# Designing a minibinder against homoserine dehydrogenase

The target is homoserine dehydrogenase from Methanomassiliicoccales, possibly a single domain of it.

Target sequence: MKINADVYVKDIPGQLVASLEPISTFDGNIIGVVHNREQVISGKILVNIIFDISAENLELLKKEWKARDVVIVNMGEAVENYSMDYMLVGKLNASDIDDMINEISESMEMESVEVGYSASGSKDSRTAMVSVTVRSVNDLRKLDSYFSERTKNAGLTYIRGVDA

Starting binder: PSRRDYDELADRIAAARNSIDAVDVVADFVEDFPGVDLDDLERVVSGFPESKRRLMLMYIDRLRRERQ

Predicted structure:
């Protein structure tokens, strides 16, 4: 799994390398290290590290970092997020959007979905904005294909990249 | 559609609170007049500020591609 971590490391020679070494010890692979010089506080530096490691070995890494006085400020799965805004125009209701979201969810994991509808005097909307965040370009490509086919079959118009 | 129809369209676009509502107004007009000349529709839409105009123009452009 890919991890994005922010840690405080002692600002003394060799300590950065010594703080990174356990990642390799637990069969992790360092992808990137960024030194944040604006976050030097009390003789420590803030370091951002992106690395691959197994979930099992991540727990071992956390224990080793604690033993070495490496302070974890933030840690989480490093997510490459791909966002797209779609505009759907035509004969449209909330049930149609629910059906679309459910159908998409069967084929991919969406990090977030946000829907906005046009305001109308009747309860029938003609226009919806659907904002989706996914974790891969392939999932974004599947999403594009889905909206293209689904709107064609429903007599709707779809516009991609409205806010991009 | 008559000149009165386009005048009413322009009034409804002006009254729209945001760009999404403006697109909804244009879509209603196209439903009422499926054969509307998209060049004429574009002329009406182009008279509005960017805050409304951009999405309406993207919708009209998409309609042109669908009719080809």
């Amino acid at each position: 799994m890919k991890i994005n971590a922010d840690v405080y490391v002692k600002d003394i020679p060799g300590q950065l390398v010594a703080s990174l070494e356990p990642i390799s010890t637990f069969d992790g692979n360092i992808i990137g290290v960024v030194h944040n010089r604006e976050q030097v506080i009390s003789g420590k530096i803030l370091v951002n590290i992106i690395f691959d490691i197994s979930a099992e070995n991540l727990e071992l890494l956390k224990k080793e970092w604690k033993a070495r006085d490496v302070v974890i400020v933030n840690m989480g799965e490093a997510v490459e997020n791909y966002s797209m805004d779609y505009m759907l125009v035509g004969k449209l209701n909330a049930s149609d959007i629910d059906d679309m979201i459910n159908e998409i969810s069967e084929s991919m994991e969406m990090e977030s979905v946000e829907v906005g509808y046009s305001a109308s005097g009747s309860k029938d909307s003609r226009t919806a904005m659907v904002s989706v965040t996914v974790r891969s370009v392939n999932d974004l490509r599947k999403l594009d294909s889905y909206f293209s086919e689904r709107t064609k079959n429903a007599g709707l118009t779809y516009i991609r990249g409205v806010d991009a | 559609p008559s000149r009165r129809d386009y005048d009413e369209l322009a009034d409804r676009i002006a009254a729209a609170r945001n760009s999404i509502d403006a697109v909804d107004v244009v879509a209603d007009f196209v439903e009422d007049f499926p054969g509307v000349d998209l060049d004429d529709l574009e002329r009406v839409v182009s008279g509005f500020p960017e805050s409304k105009r951009r999405l309406m123009l993207m919708y009209i452009d998409r309609l042109r591609r669908e009719r080809q």

All structures and binding effects below are computed, and none has been tested experimentally.

## Variant 1

Proline goes in place of Asp21, in the binder's second helix. The starting design, our first parent sequence, has no reliably modeled position on the target, so Asp21 has no known partner. The replacement is expected to lower affinity. The variant also fails to dock convincingly, leaving no contacts to explain the result.

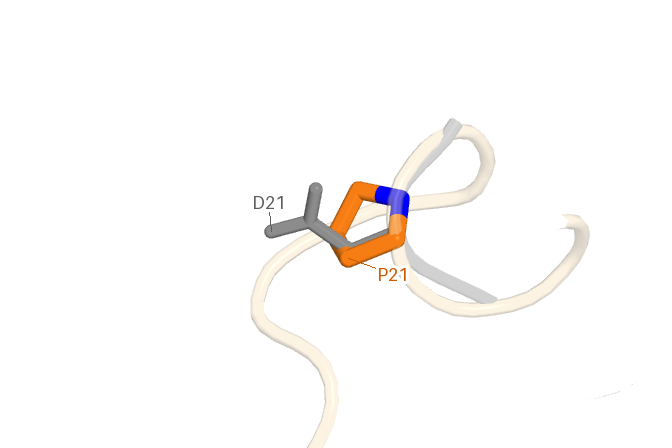
Proline in place of Asp21, with no target residue near enough to draw; close-ups show old side chains gray, new ones orange and target residues blue. Each close-up shows one of several predicted models, with close polar atoms joined by dashes; the text counts only contacts that most of the models share.

## Variant 2

Helix 4 receives arginine in place of Leu55 and alanine in place of Met58, neither having established contacts. If both are introduced, binding is predicted to suffer. Placement remains uncertain, so the cause is unclear.

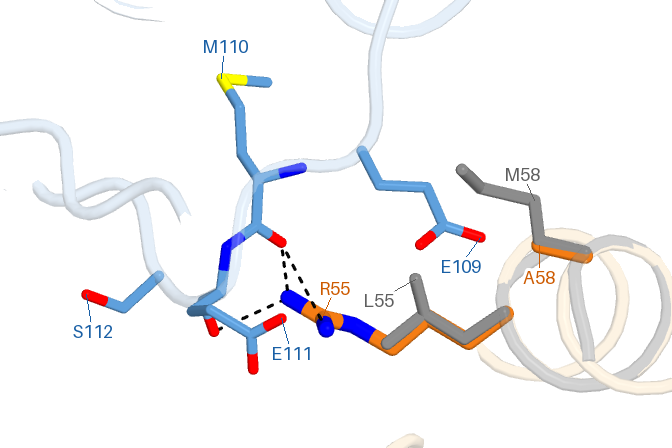
Arginine at 55 and alanine at 58, with target Glu109 to Ser112.

## Variant 3

Leucine goes in place of Ile20 in helix 2, again with no known partner. The bottom line is improved predicted binding, and this becomes the parent sequence. The binder now docks, with Leu20 against target Gly116, Tyr117, Ser118 and Met129. The two side chains are isomers, so shape probably matters: leucine branches farther from the backbone and may fit this strand surface better.

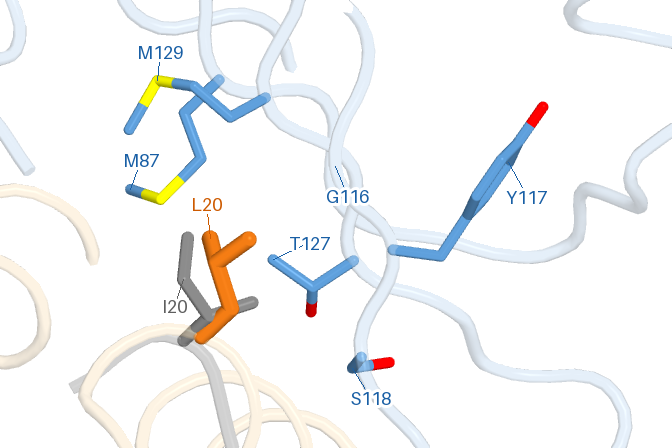
Leucine in place of Ile20, with target Gly116 to Ser118 and Met129.

## Variant 4

Threonine goes in place of both Leu20, which covers that patch, and Asp21, which hydrogen-bonds to the backbone of target Ala119. The computed outcome is a large loss of engagement. No dependable docking remains, plausibly because threonine is too short and polar to substitute for leucine, though either replacement could contribute.

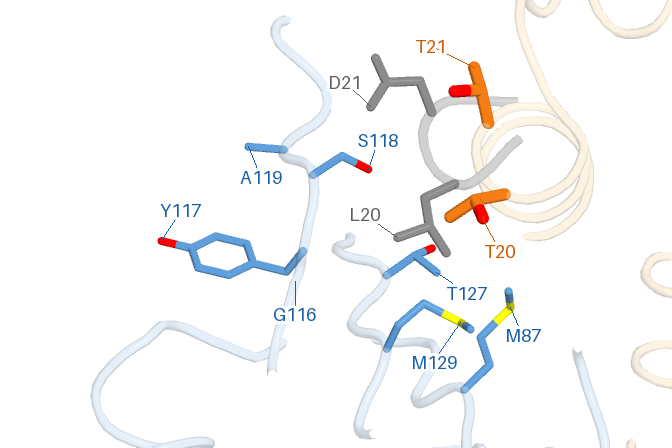
Threonines at 20 and 21, with target Gly116 to Ala119 and Met129.

## Variant 5

Isoleucine goes in place of Arg62, a helix 4 residue that rests on target Thr157 and Ile159 and hydrogen-bonds to the Tyr158 backbone. This is expected to lower affinity. The docking becomes uncertain, suggesting that this strand favors a longer side chain with a polar end.

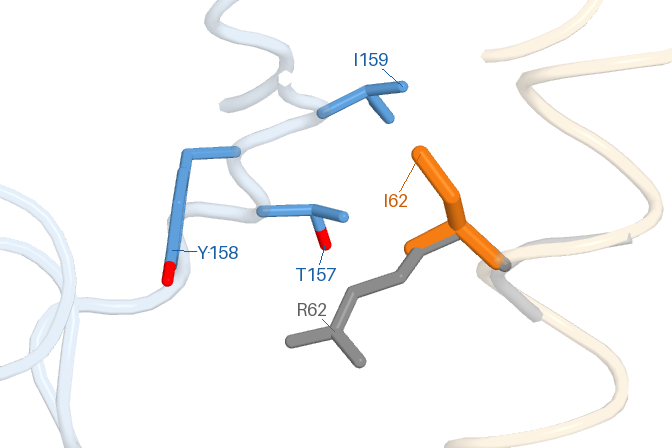
Isoleucine in place of Arg62, overlaid on the parent complex, with target Thr157 to Ile159.

## Variant 6

Threonine goes in place of Asp24, which hydrogen-bonds from helix 2 to target Ser118 and Ser120, and glutamine in place of Arg62, beside target Thr157 to Ile159. With both introduced, the predicted verdict is a large improvement, giving a new parent sequence.

Thr24 hydrogen-bonds to target Ser118 and Thr127, with backbone groups taking part, and touches Ser125. The binder's Asp28 gains bonds to the backbone of target Ser122 and Lys123, while Gln62 stays against Thr157 and Ile159. A compact hydroxyl side chain may let helix 2 settle against the serine-rich loop, but neither replacement is tested alone.

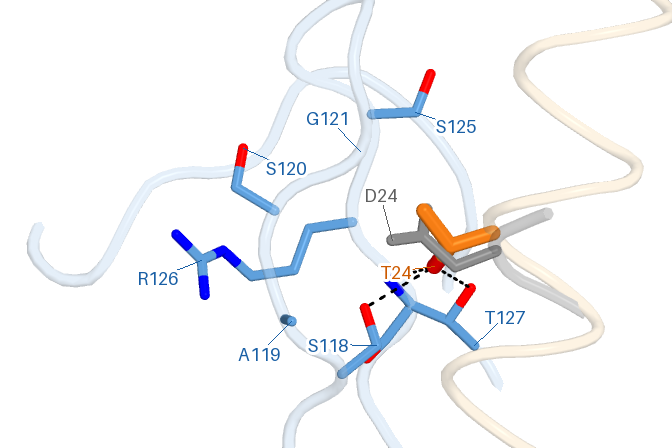
Threonine in place of Asp24, with target Ser118 to Gly121 and Ser125 to Thr127.

## Variant 7

Arginine goes in place of Glu8, a helix 1 residue with no lasting target contact. Predicted binding is essentially unaffected, and the parent sequence stays. The binder's Arg54 loses a backbone bond to target Asp163, but Arg8 itself engages nothing, which probably explains why the charge reversal matters little.

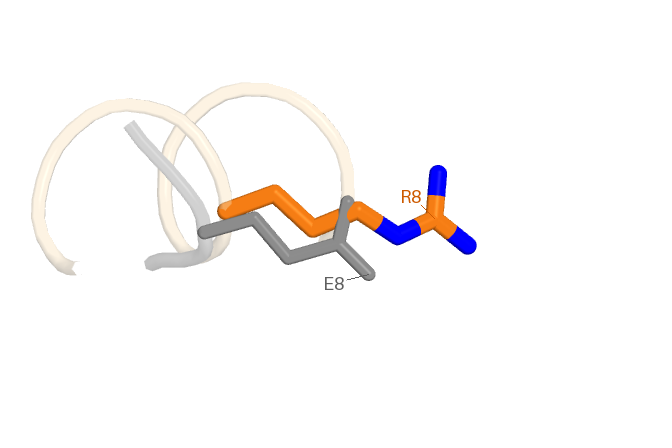
Arginine in place of Glu8, with no target residue near enough to draw.

## Variant 8

Isoleucine returns in place of Leu20 and aspartate in place of Thr24, both facing target Ser118 and Thr127. Away from the interface, alanine goes in place of Glu8 and glutamine in place of Gly47. The modeled outcome is a large loss. Ile20 misses target Gly116 and Tyr117, Asp24 bonds to the Arg126 backbone instead of Ser118 and Thr127, and binder Asp28 loses its bonds to Ser122. The two reversions are the likeliest causes.

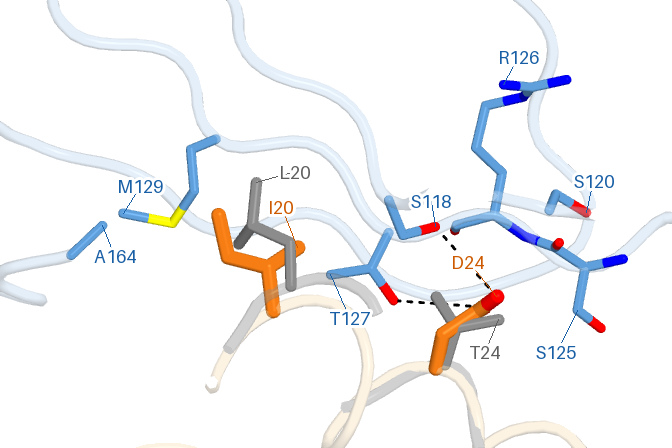
Aspartate at 24 and isoleucine at 20, with target Ser118, Ser125 to Thr127 and Met129.

## Variant 9

Helix 2 receives proline in place of Leu20, glycine in place of Asp21, glutamate in place of Val23 and arginine in place of Glu31. The first two hold target Gly116 to Ala119, Val23 meets Met87, Val89 and Thr127, and Glu31 forms a salt bridge with Lys91. The set is expected to lower affinity sharply. No reliable placement survives. Lost packing, a charge on a nonpolar patch and repulsion from Lys91 could all contribute.

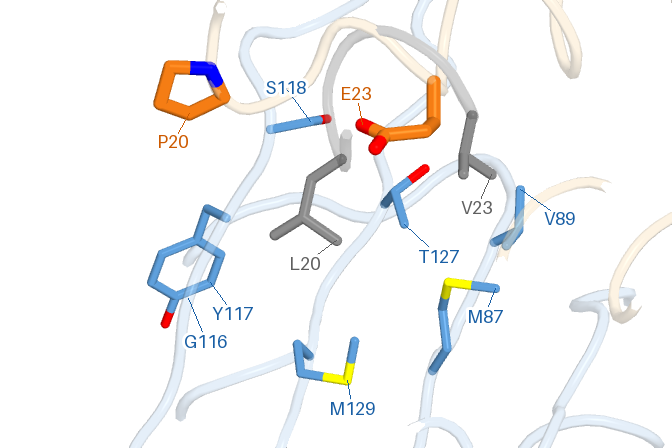
Proline at 20 and glutamate at 23, overlaid on the parent complex, with target Met87, Val89 and Met129.

## Variant 10

Lysine goes in place of Glu31 and glutamine in place of Arg54, the partners of target Lys91 and Asp163. Aspartate goes in place of Leu55, which covers target Met87, Met129 and Val162, and tryptophan in place of Tyr59, which covers Val89 and Thr157. Together they are predicted to impair binding greatly. Lys31 turns to the target's Lys123 backbone, Gln54 disengages, Asp55 keeps only Met87 and Trp59 only Val89. A carboxylate among nonpolar side chains is probably costly, although its share is unknown.

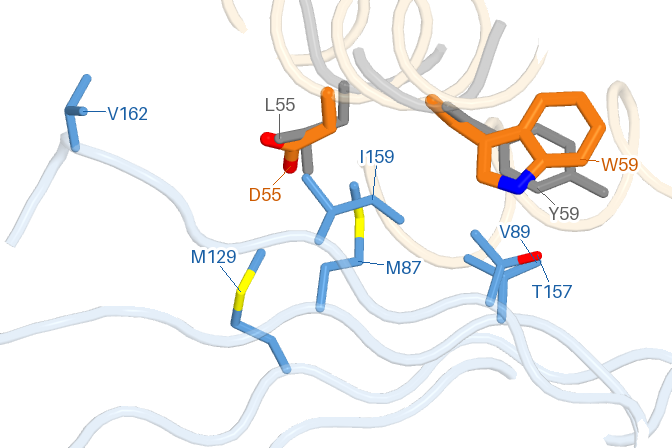
Tryptophan at 59 and aspartate at 55, with target Met87, Val89, Thr157 and Val162.

## Variant 11

Arginine goes in place of Glu8, aspartate in place of Arg12, glycine in place of Ser19 and alanine in place of Met58. Met58 rests on target Val162, Arg12 grazes Ser122, and the others make no lasting contact. The bottom line is improved predicted binding, and all four enter the parent sequence.

Ala58 only brushes target Met87, Ile159 and Val162, and the other three stay clear. A smaller residue may let helix 4 sit more comfortably, but the contacts do not explain the gain. Arg8 alone was neutral.

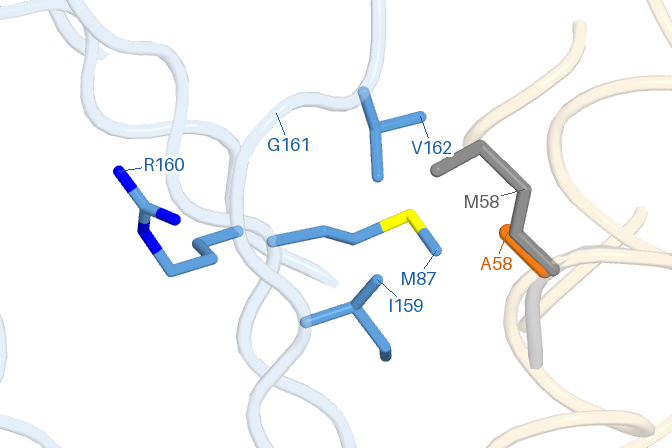
Alanine in place of Met58, with target Met87 and Ile159 to Val162.

## Variant 12

Valine goes in place of Leu20, tyrosine in place of both Asp28 and Ala58, and arginine in place of Tyr59. Asp28 bonds to target Ser122, Lys123 and Ser125, while the others lie along the target's strands. The computed outcome is a large loss, with no credible docking. Tyrosine probably cannot reproduce the carboxylate's loop bonds, and it may crowd position 58.

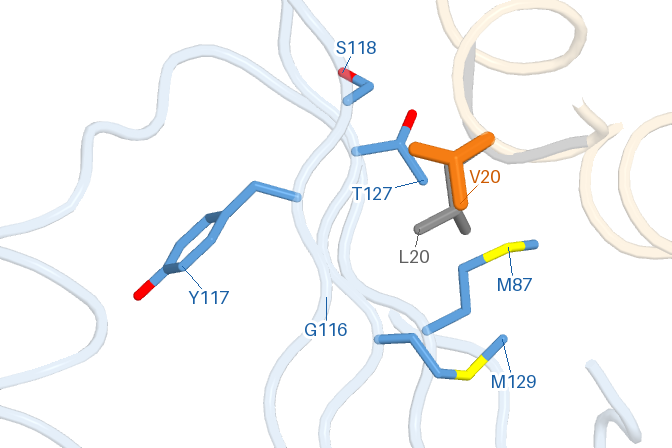
Valine in place of Leu20, overlaid on the parent complex, with target Gly116 to Ser118 and Met129.

## Variant 13

Valine goes in place of Thr24, the partner of target Ser118 and Thr127, and asparagine in place of Asp32, which pairs with target Lys123. Glutamate in place of Ala58 and tryptophan in place of Tyr59 alter helix 4's contact surface. Affinity is expected to fall steeply. The binder loses its defined position. Valine resembles threonine but lacks the hydroxyl, one plausible cause among several.

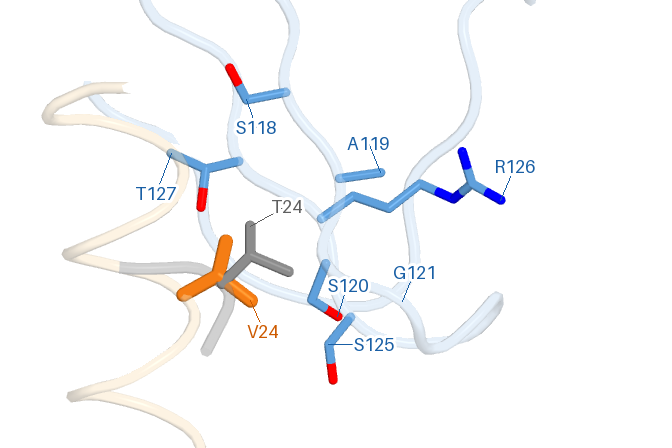
Valine in place of Thr24, with target Ser118 to Gly121 and Ser125 to Thr127.

## Variant 14

Aspartate goes in place of both Leu20, beside target Met129, and Ala58, beside Ile159. Glutamine in place of Glu31 and proline in place of Asp32 alter the partners of target Lys91 and Lys123. The predicted verdict is severe impairment. Docking is again unreliable, probably because charge arrives at nonpolar sites and leaves the salt bridges.

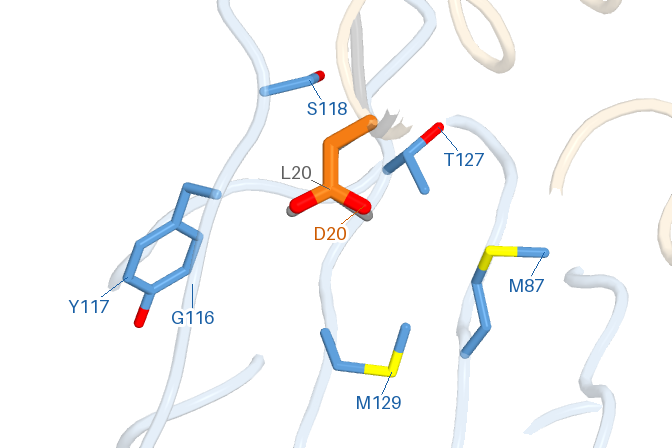
Aspartate in place of Leu20, overlaid on the parent complex, with target Gly116 to Ser118 and Met129.

## Variant 15

Isoleucine goes in place of Asp21, which touches target Ser118 and bonds to the Ala119 backbone. The bottom line is much poorer predicted binding. Ile21 merely grazes Ser118, binder Leu20 loses that residue, and binder Asp28 loses contacts with target Gly121 and Ser122. Isoleucine cannot accept a hydrogen bond, so this lone replacement suggests that Asp21 helps align helix 2 with the loop.

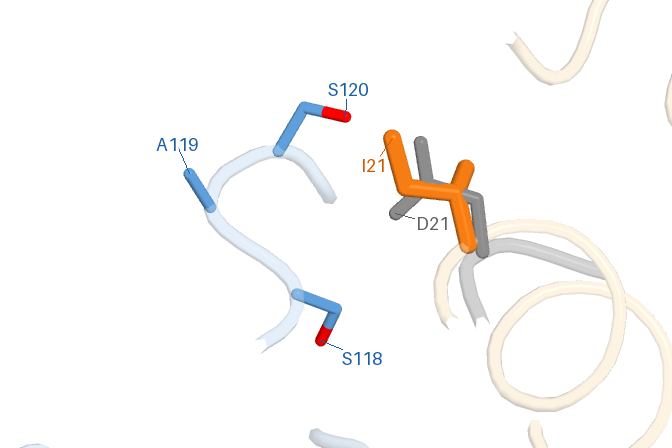
Isoleucine in place of Asp21, with target Ser118 to Ser120.

## Variant 16

Leucine goes in place of both Ile13, off the interface, and Ala58, near target Val162. Alanine goes in place of Val23, which meets target Met87, Val89 and Thr127, and glutamate in place of Asp32, the partner of Lys123. The modeled outcome is a large loss. Ala23 reaches only Thr127, Glu32 touches Lys123 without a salt bridge, and Leu58 meets Val162 as binder Leu55 loses it. Side-chain length seems to matter at several sites.

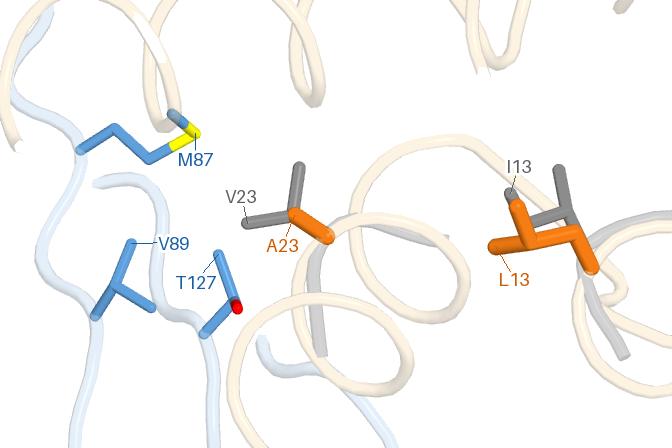
Alanine at 23 and leucine at 13, with target Met87, Val89 and Thr127.

## Variant 17

Valine goes in place of Leu20 and threonine in place of Asp21, which together span target Gly116 to Ala119. The pair is expected to lower affinity greatly. Val20 keeps only target Thr127 and Met129, and Thr21 bonds to Ser118 instead of Ala119. Binder Asp28 loses loop contacts, and new bonds from binder Glu31 and Glu66 apparently cannot compensate.

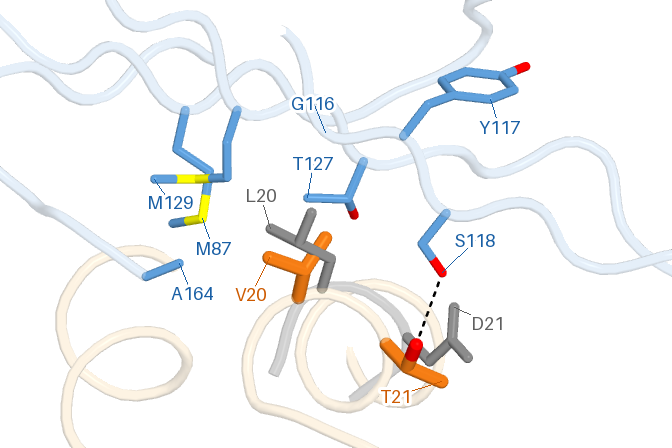
Valine at 20 and threonine at 21, with target Gly116 to Ser118, Thr127 and Met129.

## Variant 18

Phenylalanine goes in place of both Leu20 and Tyr59, which lie on the target's strands. Lysine goes in place of Arg54, now salt-bridged to target Asp163, and histidine in place of Gln62, beside Thr157 and Ile159. The predicted verdict is severe impairment. Phe20 and His62 keep their predecessors' partners, while Phe59 exchanges Thr157 for Ile159. The salt bridges to target Asp163 and Lys91 disappear, suggesting that similar packing cannot offset disturbed charge pairing.

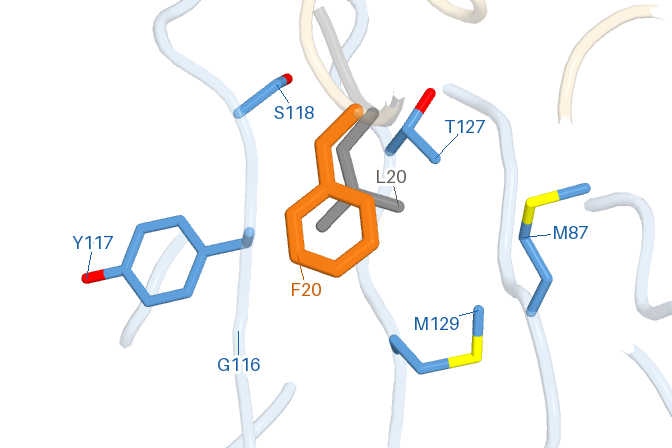
Phenylalanine in place of Leu20, with target Gly116 to Ser118, Thr127 and Met129.

## What the target wants

Variant 11 is the best design, with a confidently modeled interface and far better predicted binding than the start. It carries Arg8, Asp12, Gly19, Leu20, Thr24, Ala58 and Gln62.

Final binder: PSRRDYDRLADDIAAARNGLDAVTVVADFVEDFPGVDLDDLERVVSGFPESKRRLMLAYIDQLRRERQ

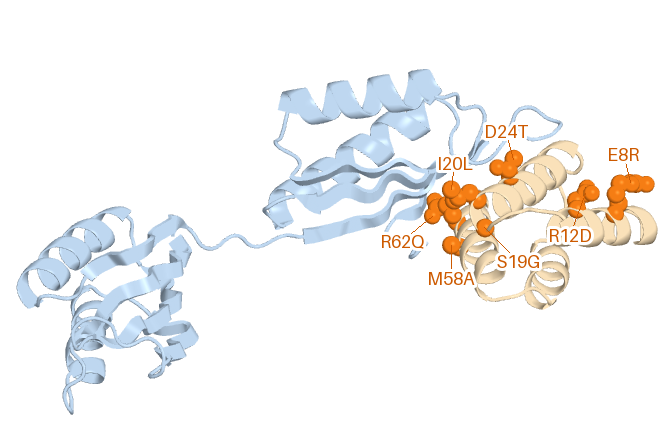
The final complex, with the target pale blue, the binder pale orange and side chains that differ from the start as orange spheres.

The predictions favor nonpolar side chains on and beside the target's strands: binder Leu20 on Gly116 to Ser118 and Met129, Val23 on Met87 and Val89, and Leu55 on Met87 and Val162. Tyr59 and Gln62 extend this surface to target Thr157 and Ile159, with a small residue at 58.

The target's serine-rich loop appears to need hydrogen-bonding partners, supplied by binder Asp21, Thr24 and Asp28. Binder Glu31, Asp32 and Arg54 complement the charges of target Lys91, Lys123 and Asp163, respectively.

The models disfavor short or beta-branched residues at 20, nonpolar replacements at 21 and 24, charge on the nonpolar patches, bulk at 58 and broken salt bridges. The preferences for Leu20 and Asp21 have the firmest support, from single replacements, while most others are inferred from combined changes.